# A nanobody against a Phenylobacterium thermonuclease family protein

The surface that the binder covers is assembled from helical segments, a short piece of strand and a glycine-rich loop. It mixes aliphatic side chains with charged ones, and its glycines leave stretches of backbone open to approach. It belongs to a thermonuclease family protein from Phenylobacterium sp., and the sequence used here may be a single domain of that protein.

Target sequence: MPSYLGKGKTFSGPVTYVGDADSLCVAVGGRAPENLVEVRVADFYGPEINAPGGRDGKATLERIVKDRHVVCTAGRRSYDRVVATCRLGGVTIGDLMRGAGVEEGGNGR

The binder is a nanobody (VHH), whose framework carries the variable loops CDR1, CDR2 and CDR3.

Starting design: QVQLVESGGGLVQPGRSLRLSCAASGYTYSILLMAWYRQAPGKQRELVASILDNGKAFYADSVKGRFTISRDNGKNTVYLQMNSLKPEDTAVYYCNVNSNRYWGQGTQVTVSS

A model of the two together, with the target as the first chain:
């Protein structure tokens, strides 16, 4: 993960991997693996992969964003991840996931 | 293999309309998200509109109120109705489904007096 990524920074690139319904990896400029940014999606609270709905949520996020270019604004870091709001063509991932009918876990009603 | 065929482009005067179509074939699974992108000379390709299989649509700010995206799930076809066209809408328009790895040749839209 590039050292310059912190609160308020914008980064962009293709989504190379989706971990679950609110986790993904964005490849920014440079060489792997240093160019990989692990993201927790800020505006969607998805079910965990092993919880009810988790596999469906992961699959839905993959079909929406994998291999597509997103633009993200970084928030706080969480150890080796960044919490970020990411947009596909100006639409946030949270809005796309809710539009697709994925139920949020916990507080994401 | 997966094929995307765009059609409906042309040369039109400002204020006129065009309707674009894109047929997707070669898919063995349902198509969740269909989208239109455009690329003007010297510019990066940009998302114009997208639509989920339940009909929920999303638009770039520059086309809201003028463009309408729609789809026919039975035909795996996405449409873009472009009204009130402006010279800045001049671009090659591409459709895209589920993956950014496959792009067709696109269809040219030119808006000029």
């Amino acid at each position: 993960m590039p050292s310059y990524l912190g609160k308020g920074k914008t980064f962009s690139g293709p989504v190379t991997y989706v971990g679950d319904a609110d986790s993904l990896c964005v490849a920014v400029g440079g060489r792997a693996p240093e160019n990989l940014v692990e993201v927790r999606v800020a505006d969607f609270y998805g079910p965990e992969i092993n919880a009810p709905g988790g596999r469906d949520g992961k699959a839905t996020l993959e079909r929406i964003v994998k291999d597509r270019h997103v633009v993200c604004t970084a928030g706080r870091r969480s150890y080796d991840r960044v919490v970020a709001t990411c947009r596909l063509g100006g639409v946030t991932i949270g809005d796309l996931m809710r539009g697709a009918g994925v139920e949020e876990g916990g507080n994401g009603r | 293999q997966v094929q995307l065929v765009e059609s409906g482009g042309g040369l039109v005067q400002p204020g006129r309309s065009l309707r674009l179509s894109c047929a997707a074939s070669g898919y063995t699974y349902s198509i969740l998200l269909m989208a239109w992108y455009r690329q003007a000379p010297g510019k990066q390709r940009e998302l114009v509109a997208s639509i989920l299989d339940n009909g929920k649509a999303f638009y770039a700010d520059s086309v809201k109120g003028r463009f309408t995206i729609s789809r026919d799930n039975g035909k795996n076809t996405v449409y873009l109705q472009m009204n009130s066209l402006k010279p800045e809408d001049t671009a090659v328009y591409y459709c895209n489904v589920n993956s950014n790895r496959y792009w067709g040749q696109g269809t040219q839209v030119t808006v000029s007096s």

Residues are numbered sequentially along each chain, not by an antibody convention. Every structure and effect described here comes from computation, and none has been measured. Each trial modifies the working design, meaning the best one so far, and is compared with it.

## Trial 1: I31P

Proline replaces the binder's I31 in CDR1. The starting design has no reliable placement on the target, so none of its residues, I31 included, can be assigned contacts. The substitution is predicted to be neutral and is not kept. Proline restricts the backbone, but the variant still has no well-defined pose.

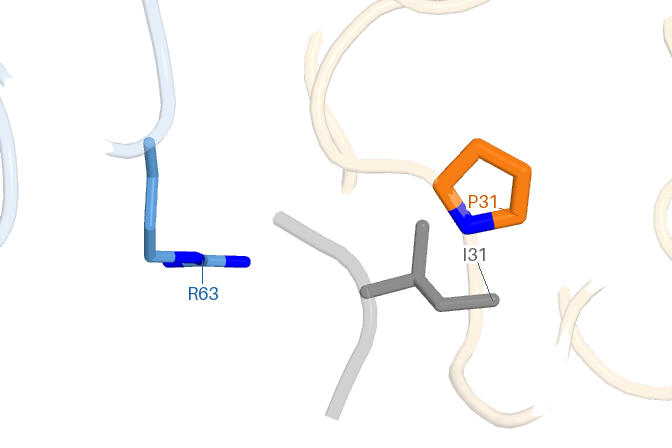
I31P near target R63, with the old side chain in gray, the new one in orange and target residues in blue. Dashes in these pictures mark polar contacts in a single prediction; some don't hold up in repeat predictions, and the text doesn't count them.

## Trial 2: S30R

The neighboring S30, whose partners are likewise unknown, becomes a long, positively charged arginine. This is expected to hurt. The binder's placement remains uncertain, so no particular contact explains the loss.

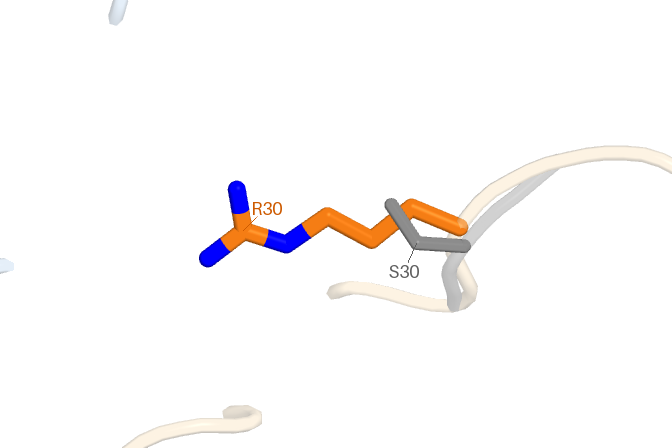
S30R, with the old binder laid onto the new pose and no target residue near enough to draw.

## Trial 3: L52F/S99I

This trial enlarges two binder residues with no assigned contacts, making L52 in CDR2 aromatic and S99 in CDR3 branched and nonpolar. The pair is predicted to be deleterious. No dependable pose emerges, and either substitution could be responsible.

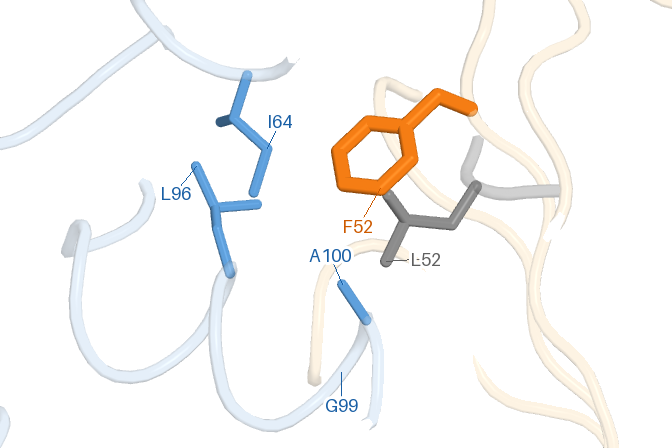
L52F with target I64, L96, G99 and A100.

## Trial 4: L33F

In CDR1, L33 has no established partner and is exchanged for phenylalanine. The change is predicted to destabilize the complex. The variant cannot be placed with confidence, so a poor fit of the larger, flatter side chain is only a possibility.

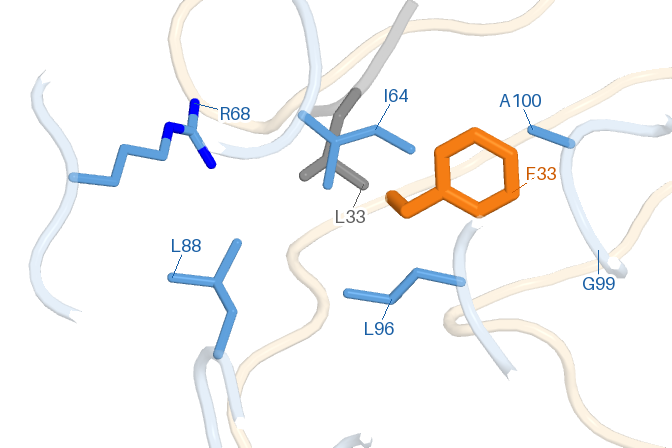
L33F among target I64, R68, L88, L96, G99 and A100.

## Trial 5: Y29R

Arginine takes the place of Y29, another CDR1 residue of undetermined contacts. The predicted effect is negligible, and the working design stays as it is. R29 forms no consistent contact with the target, which may be why such a different side chain is tolerated.

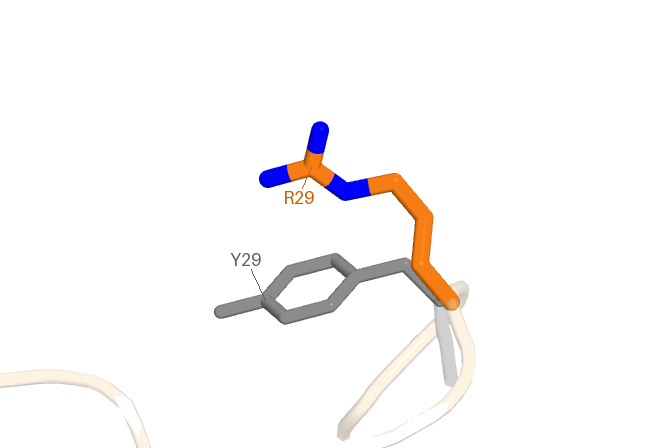
Y29R, with the old binder superposed on the new pose and no target residue within drawing range.

## Trial 6: S30R/N100G

S30R returns, now with glycine replacing N100 in CDR3; neither original residue has a known partner. The combination is expected to hurt, and its pose is unresolved. S30R is also unfavorable alone, so the added backbone freedom of glycine apparently fails to rescue it.

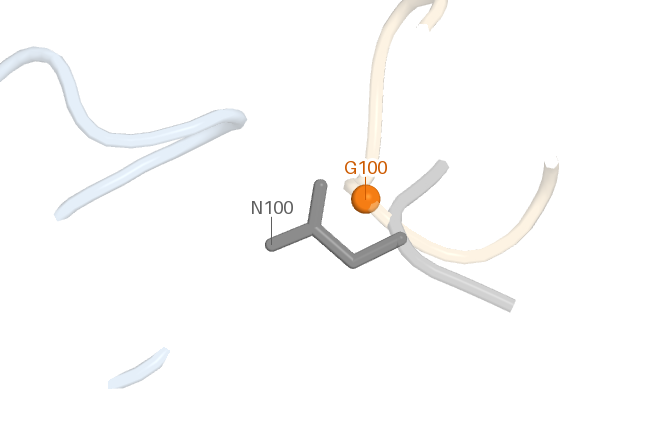
N100G, with the old binder laid onto the new pose and no target residue close enough to show.

## Trial 7: L32K/N100Y

Lysine puts a charge at the binder's L32, while tyrosine puts a ring at N100. The earlier contacts of both are undefined. Together they are predicted to destabilize the complex. With no trustworthy pose, the loss cannot be traced to either position.

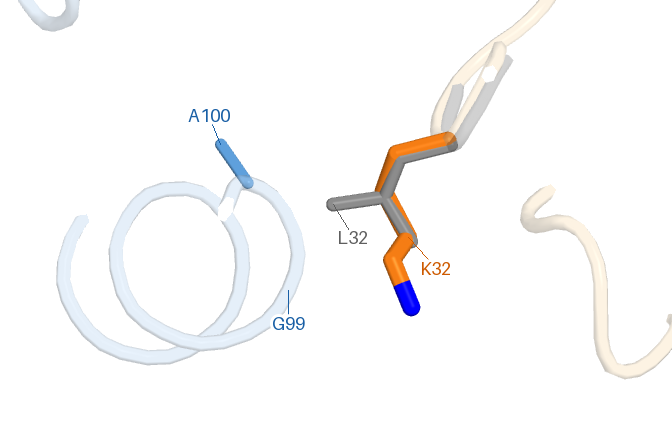
L32K near target G99 and A100, with the old binder superposed on the new pose.

## Trial 8: L52Y

L52 of CDR2, still without assigned contacts, now changes alone, to tyrosine. The substitution is predicted to be deleterious. The placement stays uncertain, but both designs with a ring here have fared poorly, which suggests that aromatic bulk does not suit the position.

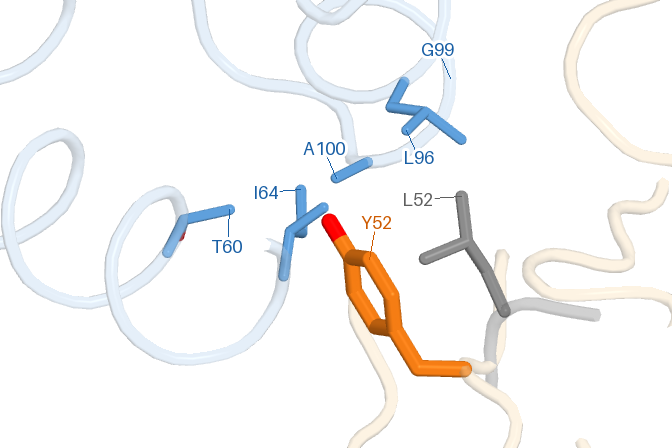
L52Y with target T60, I64, L96, G99 and A100.

## Trial 9: L52I/N98S

The same leucine becomes its isomer isoleucine, and N98 in CDR3 shrinks to serine. Neither has defined contacts beforehand. The pair is expected to hurt, and it yields no convincing pose. Branching closer to the backbone may be awkward at position 52, although N98S could equally be the cause.

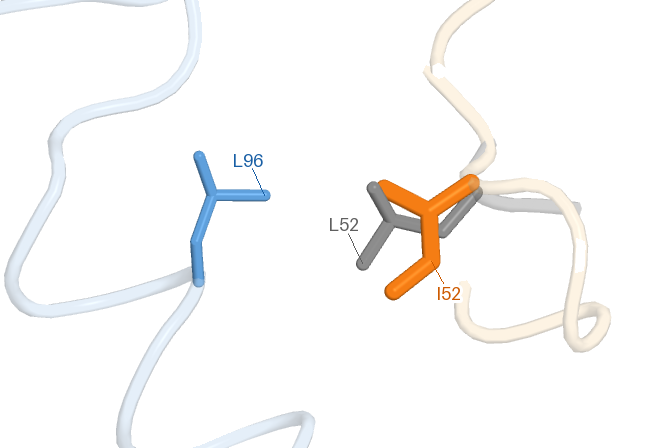
L52I beside target L96, with the old binder laid onto the new pose.

## Trial 10: L32M

Methionine replaces L32 in CDR1, exchanging a branched side chain of unknown contacts for an unbranched one that is also nonpolar. This is predicted to stabilize the complex, and L32M enters the working design.

The binder can now be placed, with M32 lying against target T60, R63 and I64. Methionine's reach and flexibility may let it adapt to a patch made of isoleucine and the hydrocarbon parts of threonine and arginine. The lysine of trial 7 is flexible too, but it would bring a positive charge toward R63.

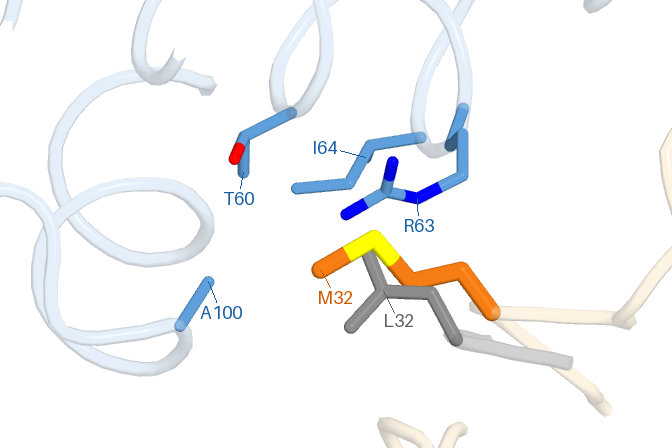
L32M with target T60, R63, I64 and A100.

## Trial 11: M32S/N100Y

Serine replaces M32, which touches target T60, R63 and I64, and tyrosine replaces N100, which rests on target R68 and H69. The pair is predicted to be neutral and is not carried forward.

S32 hydrogen-bonds to target R68, Y100 finds no lasting partner, and the binder shifts. Its L33 gives up packing and a backbone hydrogen bond with R68 and meets L88 instead, its L52 moves from I64 to L96, and its L47 reaches G90. The gains seem to offset the losses, so methionine is not the only workable residue at position 32.

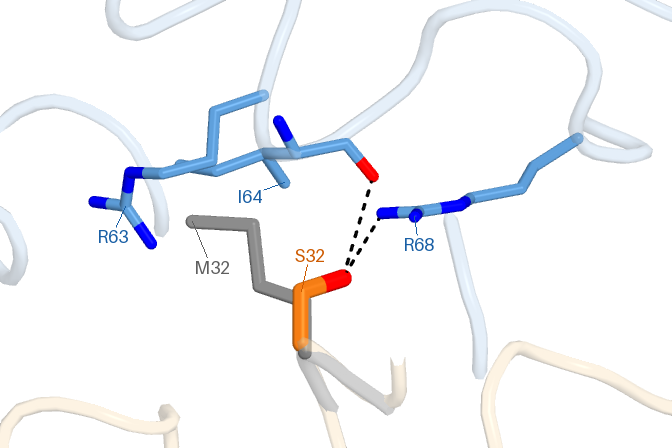
M32S with target R63, I64 and R68, the old binder superposed on the new pose.

## Trial 12: L33A

Binder L33, which lies against target R68 and hydrogen-bonds to it through the backbone, is trimmed to alanine. This is predicted to be strongly deleterious, and the binder loses its defined pose. Alanine retains the backbone groups, so the likely cause is the missing side chain, which may support either the interface or the shape of CDR1. With phenylalanine also unfavorable in trial 4, leucine appears to be about the size this position needs.

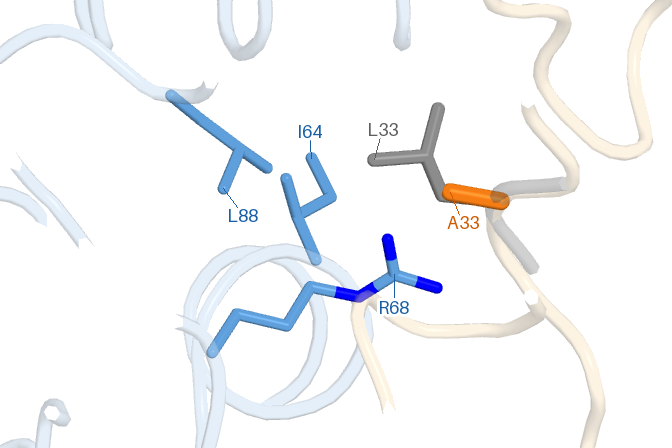
L33A overlaid on the earlier design's pose, with target I64, R68 and L88.

## Trial 13: K56G/R101D

In CDR2, K56 rests against target G99 and becomes glycine. In CDR3, R101 has no consistent target contact and becomes aspartate. The pair is expected to help greatly, and both substitutions join L32M in the working design.

G56 only grazes G99, and D101 has no steady partner either, so the new contacts arise elsewhere. Binder D53 forms a salt bridge with target R63. In the framework, Y37 hydrogen-bonds to the backbone of target G89 and L47 settles against G90. Meanwhile M32 leaves target T60, and L33 loses its packing and hydrogen bond with R68.

The substitutions lower the binder's net charge by three units, which may ease its approach to a surface bearing R63 and R68. Glycine may also let CDR2 adopt a more suitable shape. Neither change is tested alone, so the credit belongs to the pair.

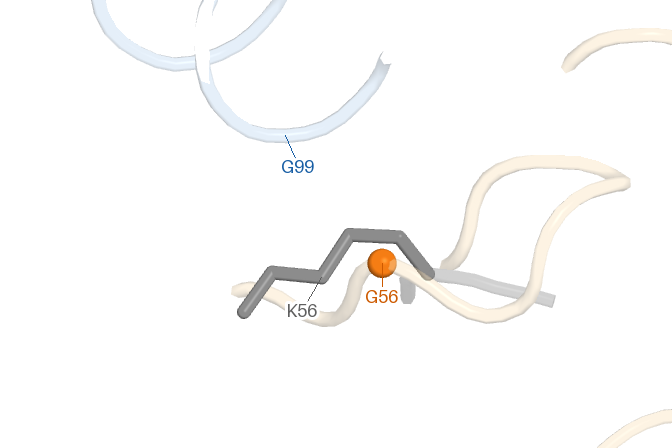
K56G beside target G99.

## Trial 14: D53R/S99F

Arginine replaces binder D53, the salt-bridge partner of target R63. Phenylalanine replaces binder S99, which touches target L88 and hydrogen-bonds to the backbone of G89. A large destabilization of the complex is predicted, and no reliable pose remains. Either change could account for it: R53 would face a like charge, and F99 would put a bulky ring where a small polar group meets the target's loop.

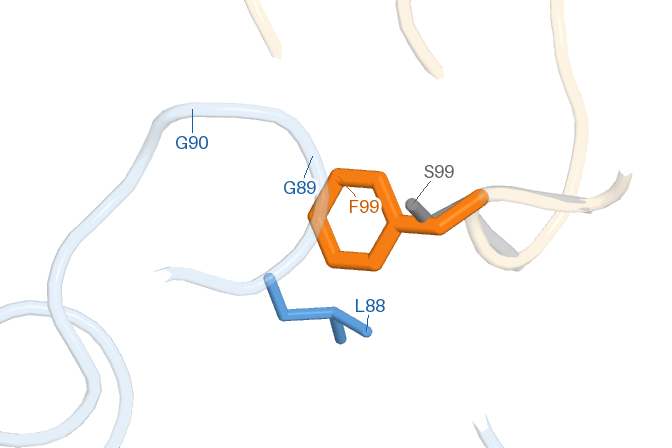
S99F overlaid on the earlier design's pose, with target L88, G89 and G90.

## Trial 15: S50L

S50 in CDR2 makes only glancing contact with target V91 and is enlarged to leucine. This is expected to hurt badly. L50 does pack against V91, so the contact alone does not explain the result. Perhaps the larger side chain crowds its neighbors or holds the surfaces apart; an added hydrophobic contact need not improve the interface as a whole.

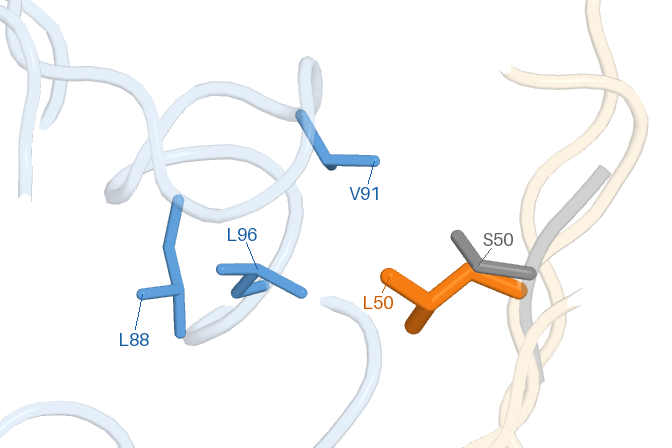
S50L with target L88, V91 and L96.

## Trial 16: S50W/S99V

Two binder serines change together. S50, at the edge of target V91, becomes tryptophan, and S99, against target L88 and the G89 backbone, becomes valine. The result is predicted to be highly deleterious, and the binder can no longer be placed reliably. Tryptophan would aggravate any crowding at position 50, while valine has no hydroxyl to offer the loop, but their effects cannot be separated.

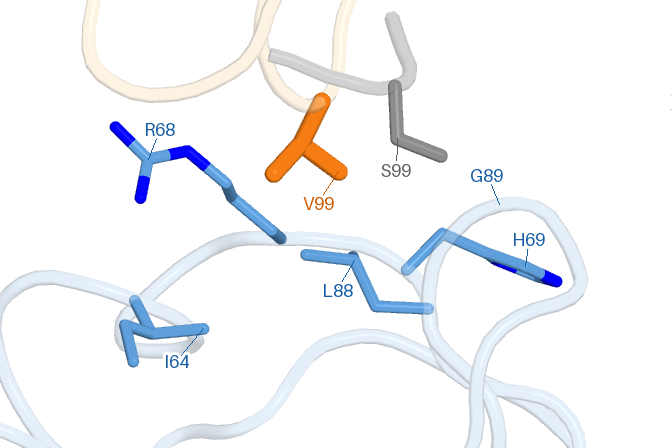
S99V overlaid on the earlier design's pose, with target I64, R68, H69, L88 and G89.

## Trial 17: F58Y

The ring of F58 in CDR2 sits against target V91, D95, L96 and G99, and tyrosine adds a hydroxyl to its tip. The substitution is predicted to destabilize the complex severely. The binder adopts a different pose, with Y58 on target A100 and G101. The original site probably offers the hydroxyl too little room, or no hydrogen bond to repay the cost of removing it from water.

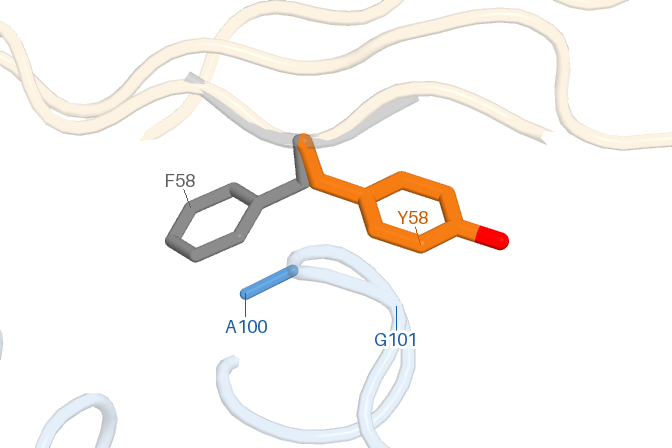
F58Y with target A100 and G101, the old binder laid onto the new pose.

## Trial 18: D53E/S99D

Binder D53, paired with target R63, is lengthened to glutamate. Binder S99, which meets target L88 and the G89 backbone, becomes aspartate. Together they are expected to hurt considerably.

E53 keeps the salt bridge and D99 still touches L88, but the hydrogen bond to G89 is gone. Unlike serine, a charged aspartate side chain cannot donate a hydrogen bond, and it is costly to bury. That makes position 99 a plausible cause, though the longer E53 may also fit poorly. More negative charge is evidently not enough in itself.

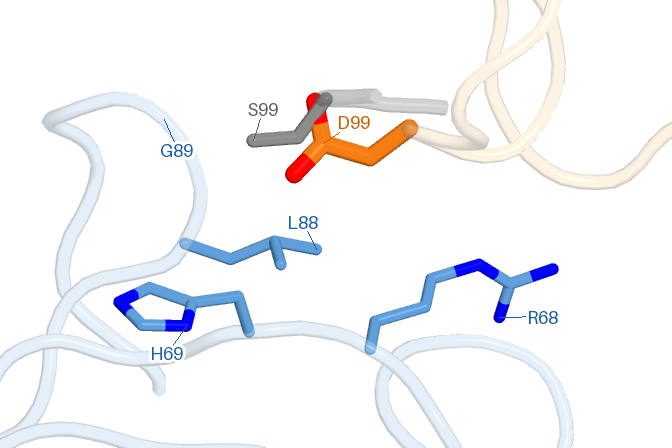
S99D with target R68, H69, L88 and G89.

## Trial 19: D53I

Isoleucine replaces binder D53, putting a nonpolar side chain where a carboxylate pairs with target R63. This is predicted to be strongly deleterious, and the pose becomes uncertain. As a single substitution, it shows that position 53 matters in its own right, most likely because the salt bridge helps anchor CDR2.

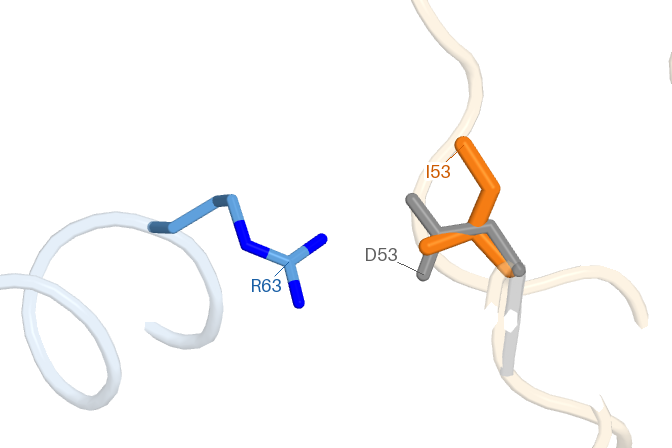
D53I overlaid on the earlier design's pose, with target R63.

## L32M/K56G/R101D and what the target wants

The best design overall is that of trial 13, carrying L32M/K56G/R101D. It is predicted to form a much more stable complex than the starting design, although confidence in its modelled interface is only moderate.

Final design: QVQLVESGGGLVQPGRSLRLSCAASGYTYSIMLMAWYRQAPGKQRELVASILDNGGAFYADSVKGRFTISRDNGKNTVYLQMNSLKPEDTAVYYCNVNSNDYWGQGTQVTVSS

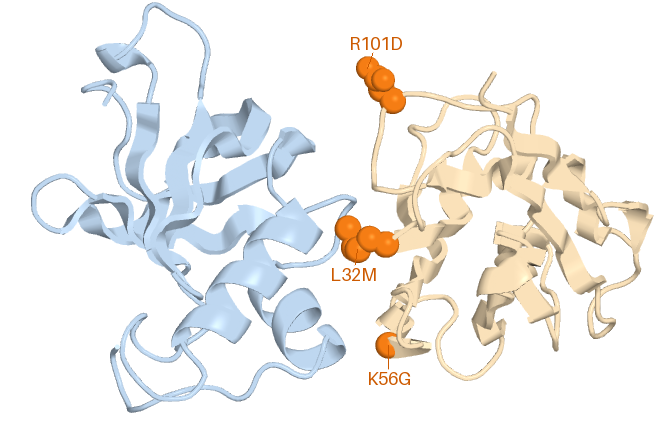
The whole final complex, with the target in pale blue, the binder in pale orange and the side chains that differ from the start as orange spheres.

The predictions favor a binder that engages three neighboring parts of the target. Around target R63, I64 and R68, they favor aspartate at binder position 53 to pair with R63, and a flexible, nonpolar methionine at 32 to lie against I64 and R68. Binder N98 also rests on R68. Around the helix that bears target D95 to A100, they favor phenylalanine at 58, covering V91, D95, L96 and G99, and leucine at 52, covering G99 and A100, while binder N54 hydrogen-bonds to the G99 backbone. Along the loop from target L88 to V91, they favor small serines at 50 and 99, with S99 and framework Y37 hydrogen-bonding to the G89 backbone and L47 resting on G90. The roles of Y37, L47 and N54 are inferred from the model alone, and S99 is only ever changed alongside another residue.

Outside the main contacts, the predictions favor G56 and D101 as a pair, and leucine at 33 on the evidence of the earlier designs. They argue against losing the acid at 53, adding a hydroxyl to the ring at 58, enlarging the residue at 50, or placing tyrosine at 52 or arginine at 30, and probably against replacing the serine at 99.